# Mutational analysis of an antibody Fv against ribosomal protein uL6

The target was large ribosomal subunit protein uL6 from Aliarcobacter butzleri.

Target sequence: MSRIGKKPITIPAGIEVTVNGTLISVKKGNNVSTVETHGRVGIEVANGQVILTRNGDTKESSAFWGTYRALTANAINGLHEGFTKSLEINGVGYRATLKGDILELALGYSHPINYEIPKGLEITVEKNIVSVKGADKQQVGQAAAIIRGFRKPEPYKGKGVKYTDEKIIRKAGKTSKK

Starting Fv, numbered sequentially along its heavy (H:) and light (L:) chains: VH: QVQLQESGPGLVAPSQSLSITCTVSGFSLTKHSVNWVRQPPGKGLEWLGMIWGNGDTSYNSALKSRLSISKDNSKSQVFLKMNSLHTDDTARYYCARLSSNALGYWGQGTTLTVSS VL: DIVLTQSPASLSASVGETVTITCRASGNIFNLLAWYQQKQGKSPQLLVYYASKLADGVPSRFSGSGSGTQYSLKINSLQPDDFGSYYCQHSFMTPYTFGGGTKLEIK

Modelled complex:
């Protein structure tokens, strides 16, 4: 397809991208992130850009192209800017407190929950907002999902832990009744 | 490389105190928790306590009146102290690093024998 | 304190068999459960964390499962190197108690 490779990935200043065989390495200072393509895509690094091309014209090769392009773009963005997922803790007596490597969560259980902050992540707490930041988008998402799972939000803006970008269906405004 | 190594007295008389040092390398004690675990001969694992990166501690409920955990971040050392030793305190003592809410890195352990 | 009850306390099995060890918690621990293997005279080694995630270097014949208060470690196609003791441990709230252990012996 002549449209393949028209969407290069720009390499920001301070990021170094190299290719060794089928492995894409993304480096910022001492931090390295890798994407193993297994030869499922063509890879070119030139003129401050990464260009991925599909190997063939099948539905599978198009799916691989999209996957590895997204993984490569995420690796670059993760090292350049980082990924963040934020949670809001709602409820009387509910709170989060940082204790070094532990996020302590008071969520209505008989004792606080002690969630250890995984390697590669940074967690911050401001008021009732818990923010998880890291270079690996999947790791950030997984940690945020675990924290949310300790007390999922009750229906209709109830107590719990929710994603800050989680849309709550407006109650009376969304239904035909008030 | 993450490594932990315990060192202690080996043999101690009853009623005396134990002091075991865990020397760590490959990570910062300000960012990681260290746990103490013991195992009497032929028995299971018993969690003794921990020290978090910020210096807070928590202890085994049954032993907490006799336990103290402290650390020196600059020397990469964690200390376990236990007072009023009994022969039942004879065990292998481990330090281990908490990572992802599990003990992923263990020292080799040091044996304490409490005997007259 | 949360108590972990491991079953069975001992288990005999042959190479090539599949075995399952269970760990029951006295309260919900939200998948904050780890499994360890300990061979005679050695330090424990982490097998599973977060109830189902394999630690680095652990063979895929090991798997963890469960939620709430009920958890299991499954070992497919037992190898000679798999015989030893197994422990569960929670890290939901201190004290981080261990289960009583399961000794897995060759039949």

All structures and binding effects described here came from computation, not from measurement.

## Step 1. L:F30W

L:F30W was predicted to make the binder less potent than the starting design, which remained the baseline. L:Phe30, in CDR-L1, had packed against target Tyr109 and Phe150. The tryptophan variant could not be placed reliably, so its contacts were unknown, but the larger indole may have fitted poorly against these aromatic rings.

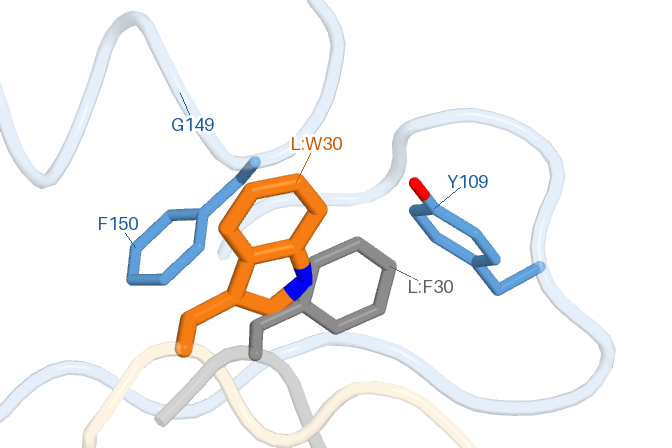
L:F30W beside target Tyr109, Gly149 and Phe150, with the old side chain gray, the new one orange and target residues blue. In every panel, a dashed line is a polar contact in that particular model; the text follows the consensus of the predictions, so the two can differ.

## Step 2. H:S99L

H:S99L far outperformed the baseline in predicted binding and was carried forward. In CDR-H3, H:Ser99 had made a backbone hydrogen bond to target Glu116, whereas leucine only grazed that residue. Hydrogen bonds from H:Asn101 and L:Phe92 to the backbone of target Asn114 also disappeared. These contacts did not explain the gain, which may have arisen from an effect on the loop's own conformation.

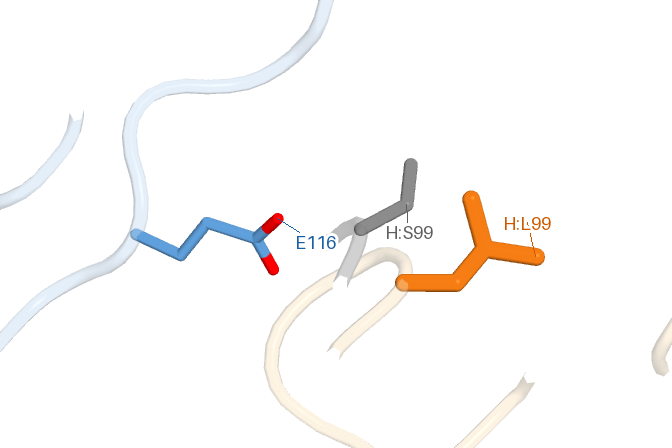
H:S99L beside target Glu116.

## Step 3. L:F30Y

Set against the baseline, L:F30Y was far inferior in computed binding and was discarded. The variant had no reliable pose to compare with the packing of L:Phe30 on target Tyr109 and Phe150. Tyrosine adds only a hydroxyl, suggesting that extra polarity or length at the ring's tip was poorly tolerated.

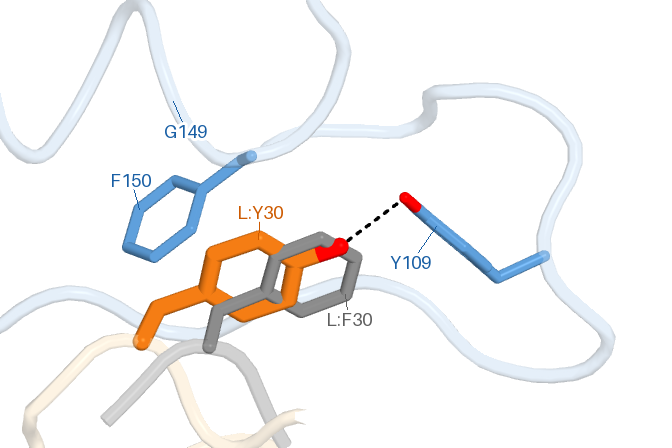
L:F30Y with target Tyr109, Gly149 and Phe150.

## Step 4. H:L98I

H:L98I gave a loss of predicted affinity and was not kept. H:Leu98, in CDR-H3, had only brushed target Glu116 in the baseline. Isoleucine packed against it, and L:Phe92 regained its backbone hydrogen bond with target Asn114. The added contacts did not account for the loss; branching next to the backbone may have disturbed the loop.

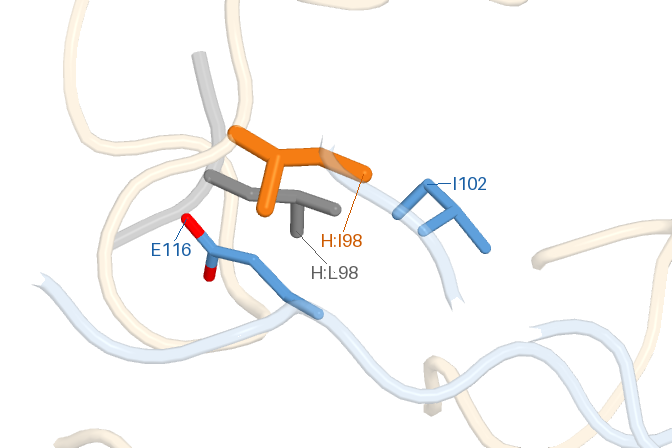
H:L98I near target Ile102 and Glu116.

## Step 5. H:L98M

Following H:L98M, the modelled complex showed impaired binding, and the baseline stood. Methionine, like leucine, made only marginal contact with target Glu116, so the contacts offered no explanation. Both are hydrophobic, which suggested that leucine's particular shape mattered.

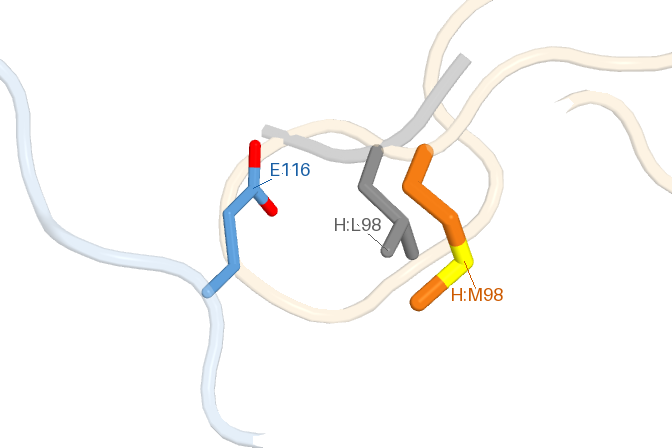
H:L98M beside target Glu116.

## Step 6. H:S33L

H:S33L yielded a binder predicted to be looser and was dropped. H:Ser33, in CDR-H1, had lightly touched target Asp101, whereas leucine packed against target Ile102. H:Asn101 and L:Tyr96 gained hydrogen bonds to target Asn114, but L:Tyr50 lost its packing on target Ile146. The larger side chain may have gained its local hydrophobic contact at the expense of fit elsewhere.

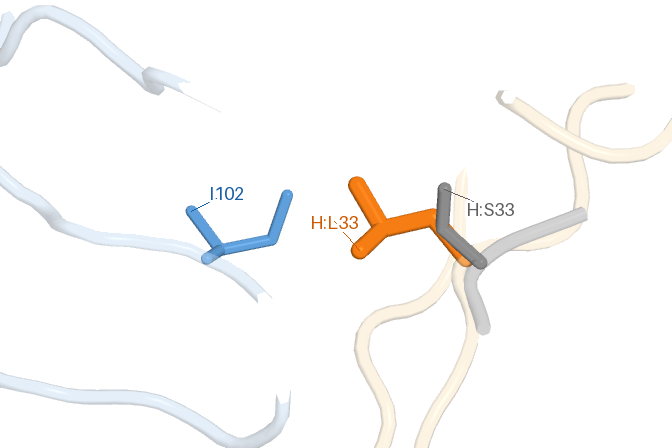
H:S33L with target Ile102.

## Step 7. H:S100N

H:S100N rendered the binder more potent in the prediction and entered the baseline. Like the serine before it, H:Asn100 in CDR-H3 made a backbone hydrogen bond to target Glu116, and it added a hydrogen bond to the backbone of target Lys119. The longer reach of the amide side chain plausibly accounted for the improvement.

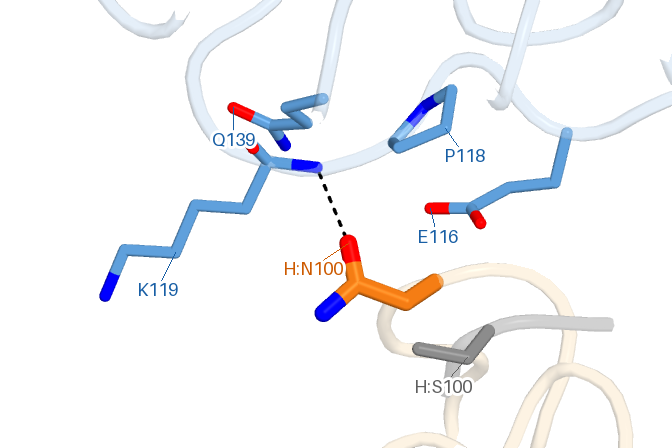
H:S100N among target Glu116, Pro118, Lys119 and Gln139.

## Step 8. H:N101E

H:N101E fell far short of the baseline in computed binding and was rejected. H:Asn101, in CDR-H3, had packed against target Tyr115 and Glu116 and hydrogen-bonded to the latter through both backbone and side chain. No dependable pose emerged for the variant. A glutamate side chain cannot donate a hydrogen bond as an amide does, and it would bring negative charge near target Glu116; either could have contributed.

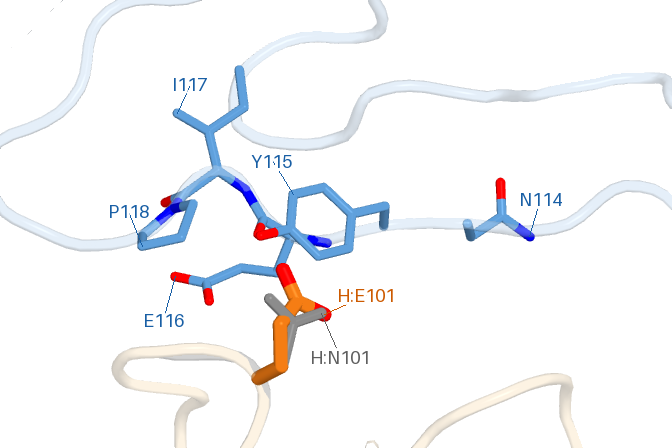
H:N101E laid onto the earlier design's pose, with target Asn114 through Pro118.

## Step 9. L:F92L

Compared with the baseline, L:F92L was superior in predicted binding and was adopted. L:Phe92, in CDR-L3, had rested against target Tyr109, Ile113 and Phe150. Leucine kept the latter two contacts and restored the backbone-to-backbone hydrogen bond with target Asn114, although neither it nor L:Met93 now packed on target Tyr109. The smaller hydrophobic side chain may have let the backbones pair more comfortably.

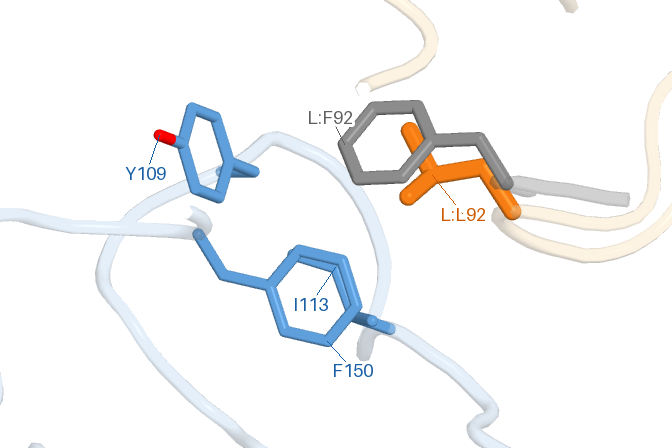
L:F92L with target Tyr109, Ile113 and Phe150.

## Step 10. L:L92W

L:L92W brought a large loss of predicted affinity, so leucine stayed. Its packing on target Ile113 and Phe150 and its backbone bond with target Asn114 gave way to glancing contacts along target Ser110 to Ile113. The pose shifted, with H:Lys31 losing its backbone bond to target Asp101, H:His32 its packing on that residue, and H:Trp52 its packing on target Lys99. The indole was probably too bulky to fit without displacing the Fv.

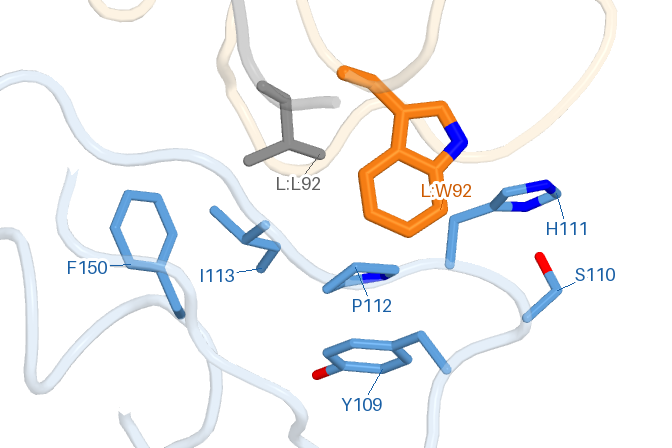
L:L92W with target Tyr109 through Ile113 and Phe150.

## Step 11. L:F30Y

After L:F30Y was introduced into the updated baseline, modelled binding was severely impaired, and the mutation was again discarded. L:Phe30 had packed against target Tyr109, Gly149 and Phe150. Tyrosine retained packing only on the last and hydrogen-bonded to target Tyr109. Elsewhere, H:Ser33 gained a backbone hydrogen bond to target Asp101, while L:Tyr50 stopped packing on target Ile146. The new polar contacts apparently did not compensate for the lost packing.

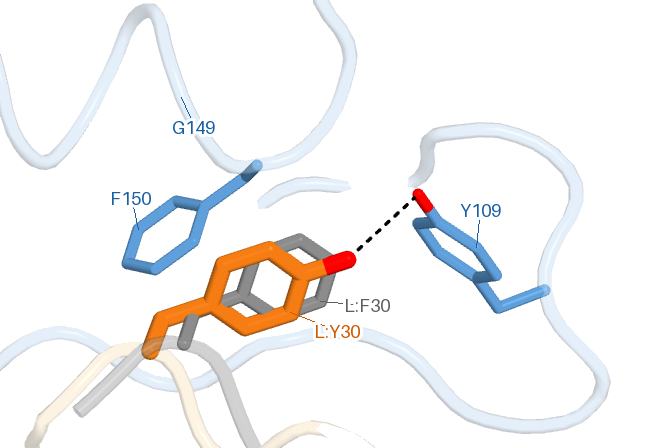
L:F30Y beside target Tyr109, Gly149 and Phe150.

## Step 12. H:L98V

Applied to the baseline, H:L98V yielded a much looser binder in the prediction and was not retained. H:Leu98 by now packed against target Glu116, as did valine. L:Lys53 gained a hydrogen bond to target Gln142, and H:His32 lost one to target Asp101. That loss may have contributed, as may a poorer fit of the short, β-branched side chain within the loop.

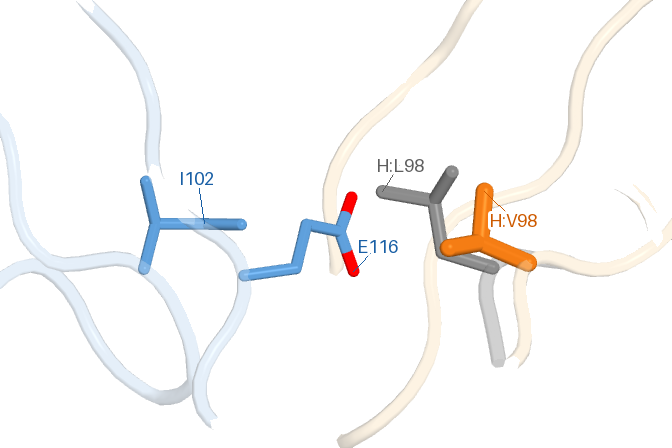
H:L98V near target Ile102 and Glu116.

## Step 13. H:L99T

H:L99T was predicted to leave the binder far less potent and was rejected. H:Leu99 had scarcely contacted target Glu116, whereas threonine made a backbone hydrogen bond to it. The contacts did not explain the outcome, which was consistent with leucine acting indirectly in a way that a small polar residue could not.

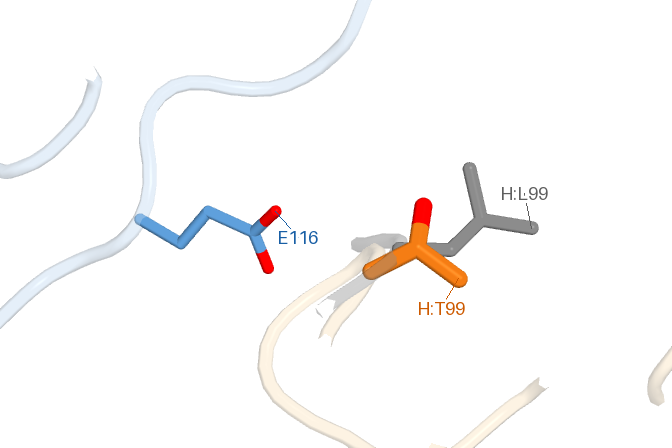
H:L99T beside target Glu116.

## Step 14. H:L98I

Retested in the current baseline, H:L98I underperformed it by a wide margin in computed binding and was dropped. Both leucine and isoleucine packed against target Glu116, and H:Asp56 gained packing on target Lys99, leaving the loss unexplained by contacts. Because the two residues are isomers, the result pointed to shape rather than size.

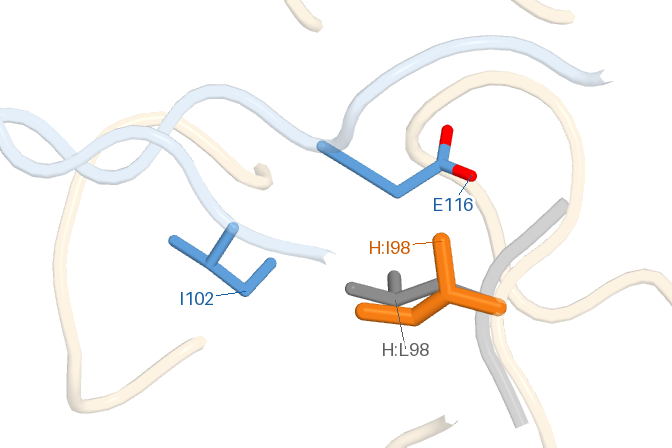
H:L98I with target Ile102 and Glu116.

## Step 15. H:L99S

Set against the baseline, the reversion H:L99S was inferior in predicted binding, and leucine was kept. Serine replaced leucine's faint contact with a backbone hydrogen bond to target Glu116. As with threonine, this bond accompanied a poorer outcome, so the preference for leucine persisted without an evident cause at the interface.

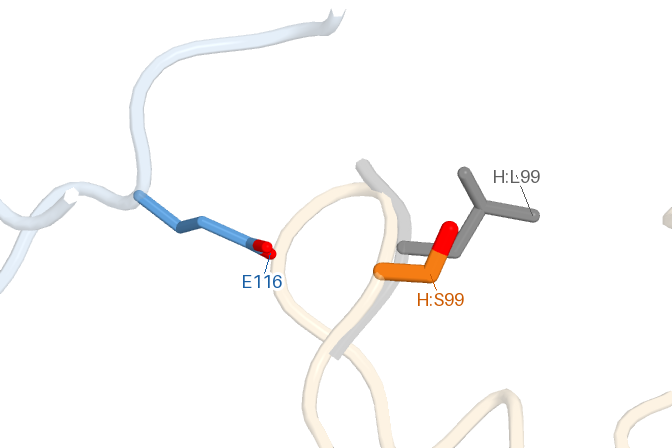
H:L99S beside target Glu116.

## Final design

The best design carried H:S99L, H:S100N and L:F92L. It was predicted to bind far better than the starting Fv, and its interface was modelled with confidence.

Final sequence: VH: QVQLQESGPGLVAPSQSLSITCTVSGFSLTKHSVNWVRQPPGKGLEWLGMIWGNGDTSYNSALKSRLSISKDNSKSQVFLKMNSLHTDDTARYYCARLLNNALGYWGQGTTLTVSS VL: DIVLTQSPASLSASVGETVTITCRASGNIFNLLAWYQQKQGKSPQLLVYYASKLADGVPSRFSGSGSGTQYSLKINSLQPDDFGSYYCQHSLMTPYTFGGGTKLEIK

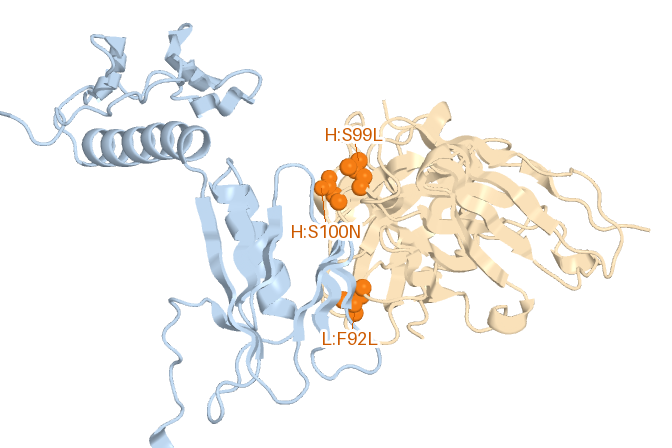
The whole final complex, with the target pale blue, the binder pale orange and the side chains changed by H:S99L, H:S100N and L:F92L as orange spheres.

## What the predictions favored

The predictions favored a binder that hydrogen-bonded along the target strand from Ile113 to Glu116. H:Asn100 and H:Asn101 bonded to target Glu116, while L:Tyr96 and the backbone of L:Leu92 bonded to target Asn114. Neutral amides suited both heavy-chain positions, although the bond from H:Asn100 to target Lys119 was absent from the final model. In the same loop, H:Leu98 and H:Leu99 were preferred to every alternative tried, possibly because they supported its conformation.

Beside this strand, the target favored hydrophobic side chains of moderate size. L:Phe30 covered target Tyr109, Gly149 and Phe150, and L:Leu92 lay against target Ile113 and Phe150. Further packing came from L:Leu32, L:Tyr50 and L:Met93, on target Phe150, Ile146 and His111 respectively. On the heavy-chain side, H:Lys31 and H:His32 hydrogen-bonded to target Asp101, H:Trp52 packed against target Lys99 and Ile102, and H:Asp56 formed a salt bridge with that lysine. These supporting positions were not mutated, so their preferences remained untested.

The predictions disfavored tryptophan or tyrosine at L:30, tryptophan at L:92, leucine at H:33, glutamate at H:101, β-branched residues or methionine at H:98, and small polar residues at H:99. An added hydrogen bond was, by itself, a poor guide to predicted affinity.